# Mutating a nanobody against the RNA polymerase subunit Rpo4

The target was subunit Rpo4 of archaeal DNA-directed RNA polymerase: MEEEYVSLAEMKGLLEKEKAARGELNQEQQYSLGHASTFAKIDPAKVPALVKELMAIPMMSPFNAAKIADLQPTHLDDVRAIFAKERFSLPKEDAEKVLEIVRNHQ

The starting binder was a nanobody (VHH): QVQLQESGGGLVQAGGSLRLSCKASGITSIILIDTWYRQAPGKERELVALILITGIVYTVDSVKGRFTISRDNVQNTVYLEMNNLKPEDTAVYYCNAILGDTLEDYWGQGTQVTVSS

The predicted pose of the binder on its target:
């Protein structure tokens, strides 16, 4: 596990500190804080099915499926950010499938 | 062949502690998810805790703060540390692994935990 991975709880805490220190967040930070606050609670019983279904998407890796399960993305930009360090990007239709799968396991 | 073996169960008084272990052997690919389930007599099997390949854990509310799941990747062993045990924790505990290549569930045989009042 060589990459830094920030859980939803840590991300929420970091962004709230930045907002308090500056009085505002930039657009990307406001977007990230909104998602961390929205998806702080995850039903553990749905996680295995969610991860299995994500693994059916072409080019999906075990690590990225786990990140998606934790981060619960709601926008294409969130999905693209999760894949930003890969040597490829998901096609738009596959990124949209990710969002649909996540919604169906909430 | 993939095999999961639970150990560490037993009889303990309320308020006590146990540590369950689940050792995996015959692993031929990466493990996506390790999960502990439990099943009390007359009840449906329920998820207790899971740990993802990323190391992120999820724990159900009824045991949050009392149970901790962890994994030792060198020994291919998953643990469930159970503290402040209550009679309602009495159940057979099962470990489960989902492998990344097959996406199939592999199950241990179960270990009995009995918490006496």
């Amino acid at each position: 596990m060589e990459e830094e991975y920030v859980s939803l709880a840590e991300m929420k805490g970091l962004l709230e500190k930045e907002k308090a220190a500056r009085g505002e967040l930039n657009q990307e930070q406001q977007y990230s804080l909104g998602h961390a606050s929205t998806f702080a609670k995850i039903d553990p019983a749905k996680v295995p099915a969610l991860v299995k279904e994500l693994m059916a998407i072409p080019m999906m890796s075990p690590f990225n499926a786990a990140k998606i399960a934790d981060l619960q993305p709601t926008h294409l930009d969130d999905v693209r950010a999760i894949f930003a360090k890969e040597r490829f990007s998901l096609p738009k239709e596959d990124a949209e499938k990710v969002l649909e799968i996540v919604r169906n396991h909430q | 062949q993939v095999q999961l073996q639970e150990s560490g169960g037993g009889l303990v008084q309320a308020g006590g502690s146990l540590r369950l272990s689940c050792k995996a052997s015959g692993i031929t690919s990466i493990i996506l998810i390790d999960t502990w389930y439990r099943q009390a007599p007359g009840k449906e099997r329920e998820l207790v805790a899971l740990i993802l390949i990323t190391g992120i854990v999820y724990t159900v509310d009824s045991v949050k703060g009392r149970f901790t799941i962890s994994r030792d990747n060198v020994q291919n062993t998953v643990y469930l540390e159970m503290n402040n045990l209550k009679p309602e924790d009495t159940a057979v505990y099962y470990c489960n692994a989902i492998l990344g290549d097959t996406l199939e569930d592999y199950w241990g045989q179960g270990t009995q935990v009995t918490v006496s009042s």

The site lay mostly on target helices. It combined nonpolar residues, including P44, V47, P48, V51, M55, P62, F63 and A66, with the charged K52 and D70. The nanobody met it with its three binding loops, CDR1 to CDR3, and part of its framework. Numbering is sequential along each chain and follows no antibody scheme.

All structures and binding outcomes here were computed, not measured. Each trial mutated the best design so far, called the baseline, and was compared with it.

## Trial 1: L52S

The L52S variant was expected to bind far more weakly than the baseline. In CDR2, L52 had rested against target A66, and with serine no reliable bound arrangement emerged. A short polar side chain probably could not replace leucine on this nonpolar surface. The starting design was kept.

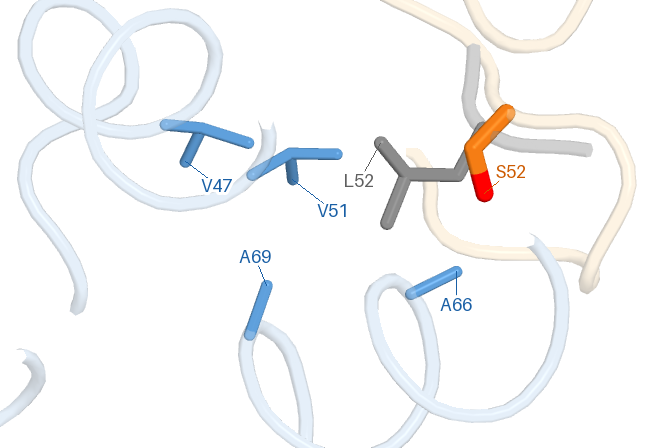
L52S overlaid on the baseline pose, with the old side chain gray, the new one orange and target V47, V51, A66 and A69 blue. Throughout, dashed lines are the polar contacts of just the one model drawn; the text counts only contacts that most of the models share.

## Trial 2: L32P, L50D and I53L

The variant carrying L32P, L50D and I53L was judged far worse in predicted binding. Binder L32 had contacted target V51, M55 and P62, while L50 met target V47 and P48, and I53 met target P62 and F63. The variant could not be placed confidently and was dropped. Proline may have distorted CDR1, or aspartate may have buried a charge, but no mutation could be blamed individually.

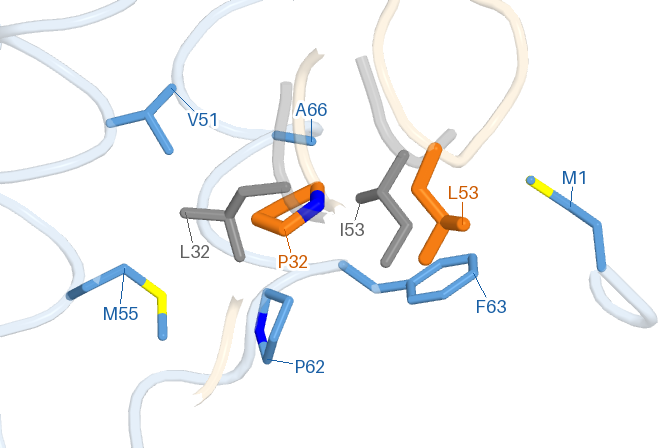
I53L and L32P overlaid on the baseline pose, near target V51, M55, P62 and F63.

## Trial 3: I53V, L103I and D105W

The binder was altered by I53V, L103I and D105W, and its modelled grip loosened greatly. Besides shortening I53, this changed two CDR3 residues that had engaged target K52: L103 through a backbone hydrogen bond and D105 through a salt bridge. Tryptophan cannot form that bridge, but the complex was too uncertain to show which change mattered. The baseline stood.

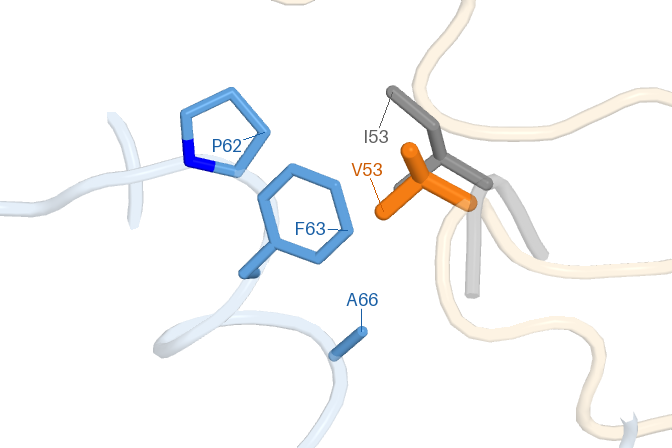
I53V beside target P62, F63 and A66.

## Trial 4: L32F, I53V and T54D

With L32F, I53V and T54D in place, the binder was predicted to bind about as before. The larger F32 kept leucine's partners and also reached target A65, while V53 and D54 retained their predecessors' contacts. Elsewhere, binder D61 gained a salt bridge to target K41, but binder K64 brought a like charge near that lysine, and binder L103 lost its hydrogen bond. Gains and losses may have cancelled, and the mutations were not retained.

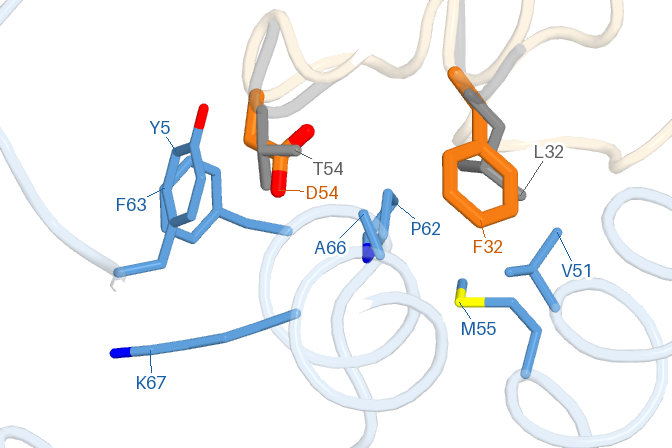
L32F and T54D among target V51, M55, P62, F63 and A66.

## Trial 5: I53V

According to the prediction, I53V alone made the binder far worse at holding the target. Valine is only one carbon smaller than the isoleucine that had lain against target P62 and F63, yet no dependable pose was found. Reach appeared to matter here, although the accompanying mutations in trial 4 had evidently compensated for the same shortening. I53 stayed.

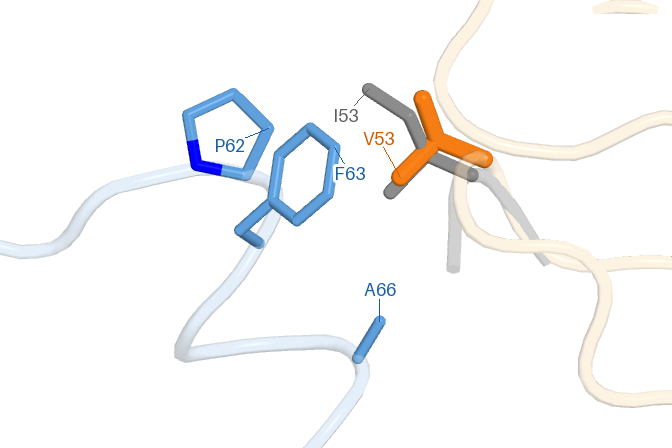
I53V overlaid on the baseline pose, with target P62, F63 and A66.

## Trial 6: I98D

The computed effect of I98D on binding was strongly unfavorable. In CDR3, I98 had leaned on target K52, and the variant had no well-defined binding mode. An acid might seem a natural partner for lysine, but much of a lysine side chain is hydrocarbon. Aspartate may have had to shed water without reaching the charged tip. It was discarded.

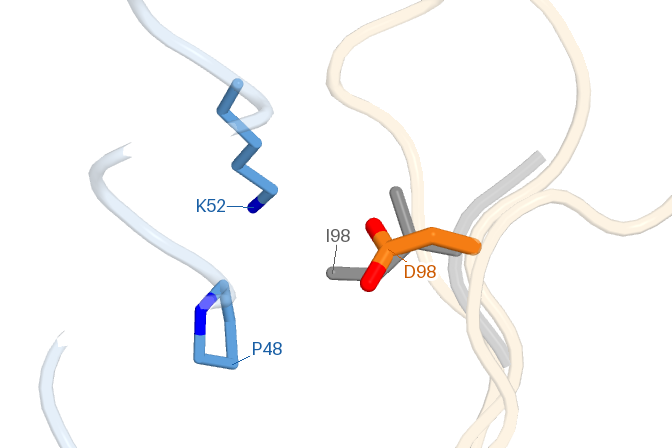
I98D overlaid on the baseline pose, next to target P48 and K52.

## Trial 7: I33W, L50W and I56R

For the variant with I33W, L50W and I56R, binding was expected to be far weaker than the baseline's. Binder I33 and L50 had together covered target V47, P48 and V51, and binder I56 had lain against target D70. No convincing complex emerged. Two tryptophans plausibly overcrowded the helix surface, whatever arginine might have offered the acid, though the effects were not separated. None was kept.

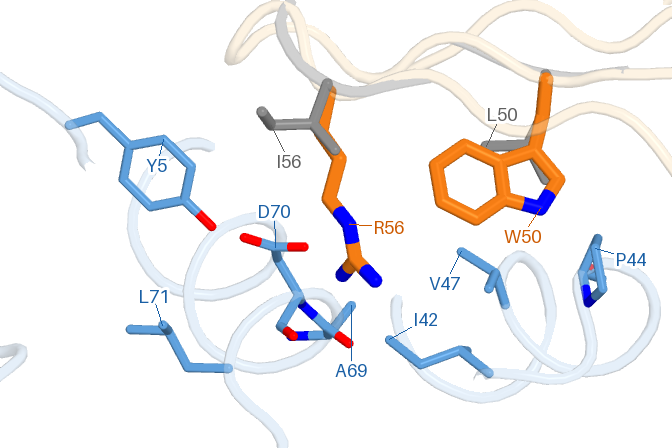
L50W and I56R overlaid on the baseline pose, near target Y5, P44, V47 and D70.

## Trial 8: I33V

The I33V variant was compared with the baseline, and its predicted binding was judged better. In CDR1, I33 had pressed on target P48 and V51, whereas valine only grazed V51. Binder L47 now reached target P48 and binder L52 reached target V47, although binder I30 lost target P62. The smaller side chain may have let its neighbors settle closer. I33V entered the baseline.

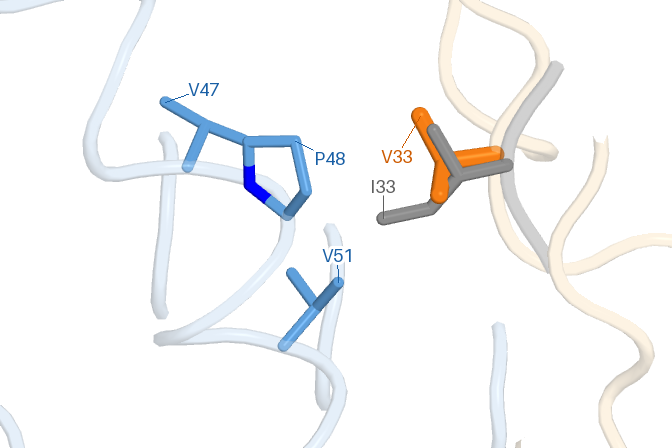
I33V facing target V47, P48 and V51.

## Trial 9: D105Q

The mutation D105Q left the binder's modelled grip about as it was. The salt bridge to target K52 gave way to a glancing contact. Meanwhile, binder T54 gained a hydrogen bond to target D70, and binder L32 lost target M55. The bridge seemed dispensable, as ion pairs often are where water competes for the charges. The baseline was unchanged.

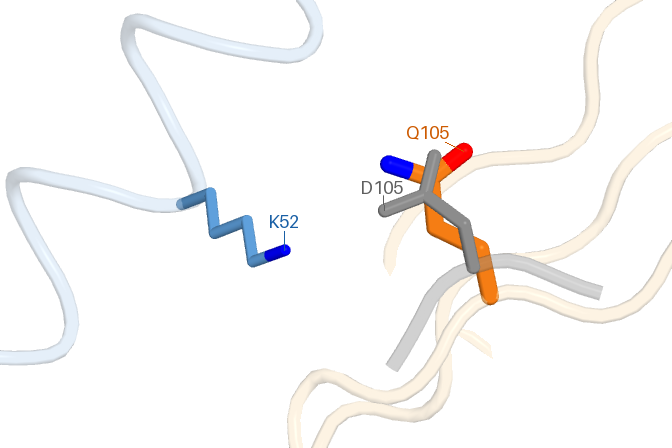
D105Q beside target K52.

## Trial 10: T54G

Once T54G was introduced, the binder was predicted to bind much as before. In CDR2, threonine had contacted target F63 and A66, while glycine merely brushed F63, and binder I56 lost a contact with target Y5. The threonine side chain apparently contributed little, or extra backbone freedom offset its loss. The variant did not replace the baseline.

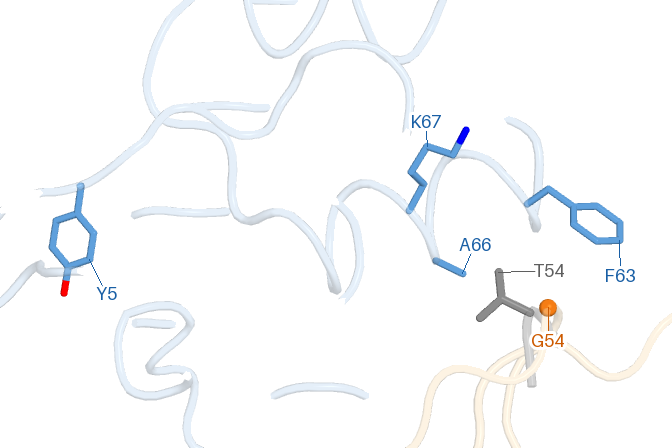
T54G with target Y5, F63, A66 and K67.

## Trial 11: L32E

According to the prediction, L32E made the binder worse at holding the target. Glutamate still met target V51 and P62 but lost M55, while binder I30 regained target P62. A carboxylate was probably a poor match for this nonpolar patch, which had accommodated phenylalanine within the combination of trial 4. Leucine was retained.

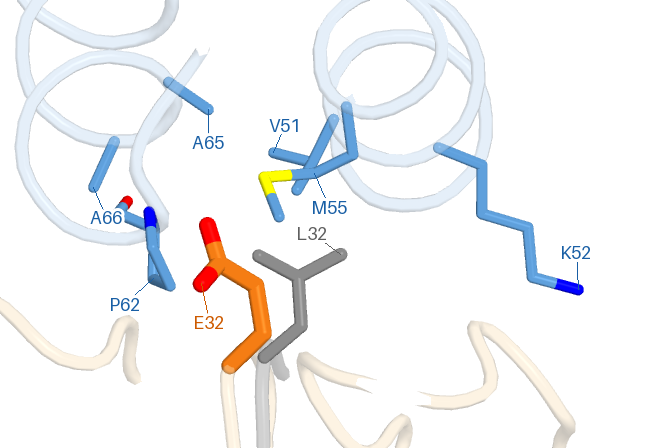
L32E among target V51, K52, M55 and P62.

## Trial 12: T54G, Y58R and D105E

The joint effect of T54G, Y58R and D105E on binding was computed to be favorable. In CDR2, Y58 had contacted target I42, P44 and V47 and formed a hydrogen bond to D70. Arginine kept the P44 contact and made a salt bridge with D70. G54 and E105 only skimmed target F63 and K52, respectively. Binder L52 gained target V51, and binder I56 exchanged target Y5 for A66.

The new charge pair was an attractive explanation, since T54G alone had changed little, but Y58R was not tested separately. All three mutations joined the baseline.

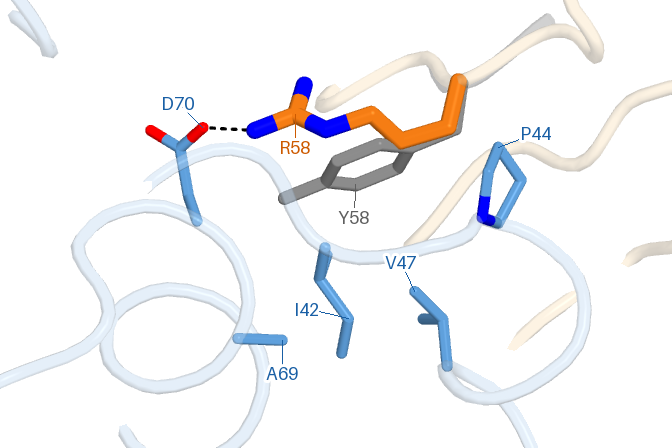
Y58R with target I42, P44, V47 and D70.

## Trial 13: I30D

For the I30D variant, binding was expected to be on par with the baseline's. In this baseline, I30 of CDR1 touched target P62, a contact that had come and gone in earlier trials. Aspartate made no lasting contact, suggesting a peripheral position where a charge could remain in water. The baseline stayed as it was.

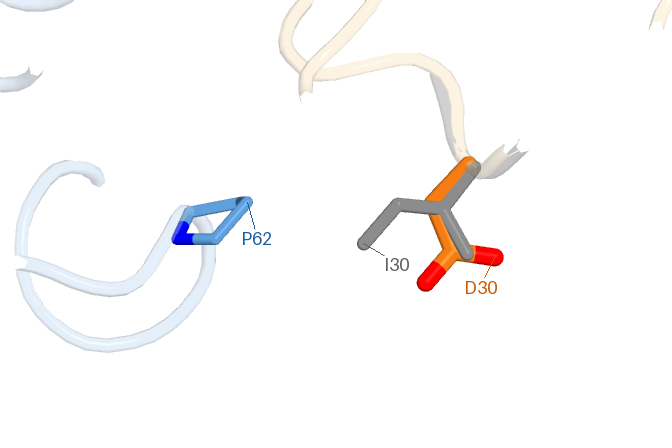
I30D near target P62.

## Trial 14: I30V and L103Y

The variant with I30V and L103Y was judged far worse in predicted binding. Binder L103 had lain against target K52 and M55, and the variant could not be positioned reliably. Because position 30 had just tolerated a more drastic change, the bulky tyrosine was the likelier cause, though it was not isolated. Both mutations were dropped.

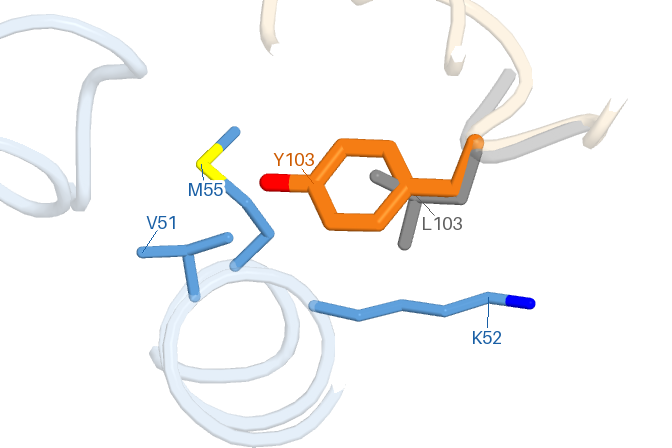
L103Y overlaid on the baseline pose, against target V51, K52 and M55.

## Trial 15: L52V

The binder was altered by L52V, and its modelled grip became much looser. Leucine had spanned target V47, V51 and A66, but valine reached only A66. Binder L47 also lost target A45, and target K52 traded its packing with binder L103 for I98. Nonpolar character alone seemed insufficient without leucine's length, and L52 stayed.

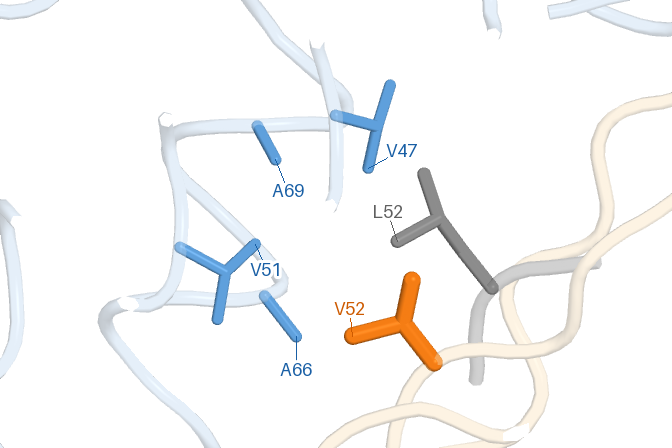
L52V facing target V47, V51, A66 and A69.

## Trial 16: I30D and G100A

With I30D and G100A in place, the binder was predicted to bind more tightly. D30 again had no stable partner. In CDR3, G100 had only grazed target M55 and P62, whereas alanine set its methyl group against the P62 ring. Since I30D alone had been neutral on the same baseline, G100A probably supplied the gain, through packing or a stiffer loop. Both were carried forward.

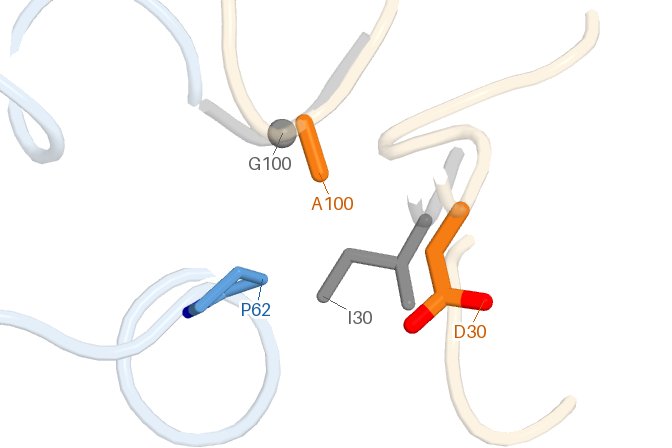
G100A and I30D around target P62.

## Trial 17: L32Y, L52V and G54R

According to the prediction, L32Y, L52V and G54R made the binder far worse at holding the target. No trustworthy pose remained. L52V had already been damaging alone and might have sufficed. Tyrosine's hydroxyl near target V51 and M55, or arginine's bulk near target F63, could have added to the cost. The set was rejected.

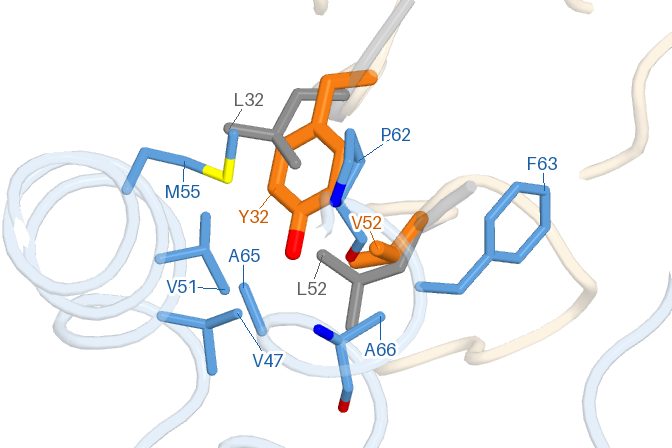
L32Y and L52V overlaid on the baseline pose, with target V47, V51, M55, P62 and A66.

## Trial 18: L52V

On the updated baseline, the computed effect of L52V alone was again strongly unfavorable. This time valine held target V51 and A66 and lost only V47. That modest change did not fully explain so large a penalty, but losing V47 was common to both single-mutation tests. Leucine remained.

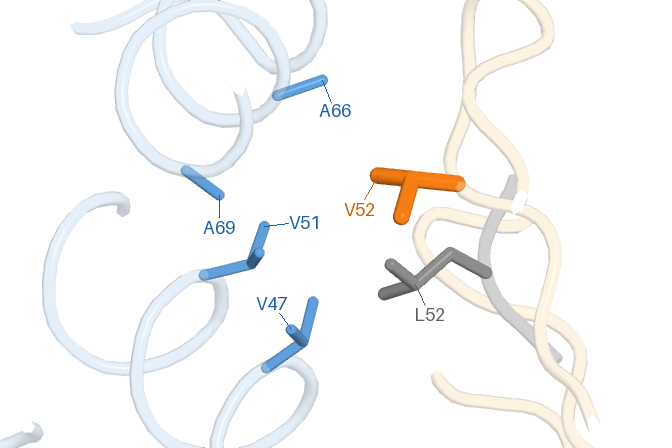
L52V beside target V47, V51, A66 and A69.

## Trial 19: L50I, I98L and L103P

For the variant with L50I, I98L and L103P, binding was expected to be far weaker than the baseline's. Binder L50 had covered target V47 and P48, while I98 only brushed P48. L103 had contacted target K52 and M55, with a backbone hydrogen bond to K52. Proline restricts the backbone and lacks an amide hydrogen, making it a plausible cause, but no credible complex emerged and the two subtler mutations could not be cleared. None was adopted.

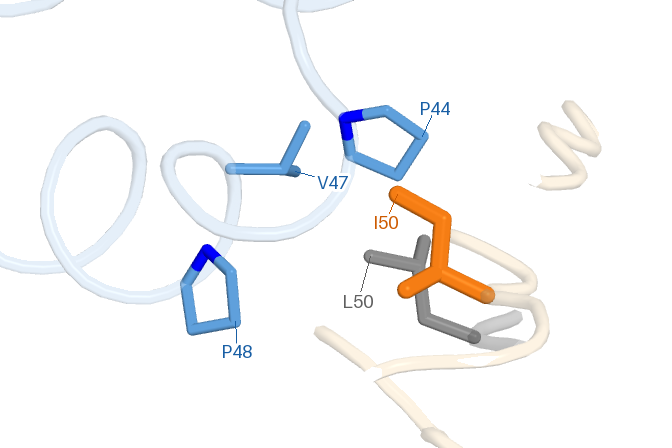
L50I with target P44, V47 and P48.

## The resulting design

The best design came from trial 16 and carried I30D, I33V, T54G, Y58R, G100A and D105E. It was predicted to bind far better than the starting nanobody, with a confidently modelled interface.

Its sequence was: QVQLQESGGGLVQAGGSLRLSCKASGITSDILVDTWYRQAPGKERELVALILIGGIVRTVDSVKGRFTISRDNVQNTVYLEMNNLKPEDTAVYYCNAILADTLEEYWGQGTQVTVSS

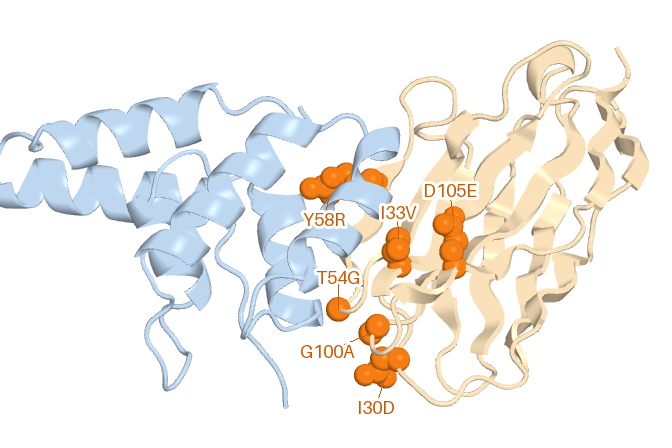
The whole final complex, with the target pale blue, the binder pale orange and side chains that differ from the start as orange spheres.

## What the predictions favored

The predictions favored closely fitted nonpolar side chains. The clearest case was leucine at binder position 52, spanning target V47, V51 and A66. Isoleucine at 53 suited target P62 and F63, and leucine at 32 suited target V51, M55 and P62. Small residues did well at two positions, valine at 33 beside target P48 and alanine at 100 against target P62. Binder L47, L50, I56, V60 and L103 completed the packing, although none was tested alone.

Among polar contacts, the favored design paired arginine at binder position 58 with target D70 and kept the backbone hydrogen bond from binder L103 to target K52. Binder positions 30, 54 and 105 tolerated some variation.

The predictions argued against shortening binder residues 52 or 53 and against placing an acid at 32 or 98. Large aromatics at 33, 50 or 103 and prolines at 32 or 103 also looked best avoided, though that evidence came only from combined mutations.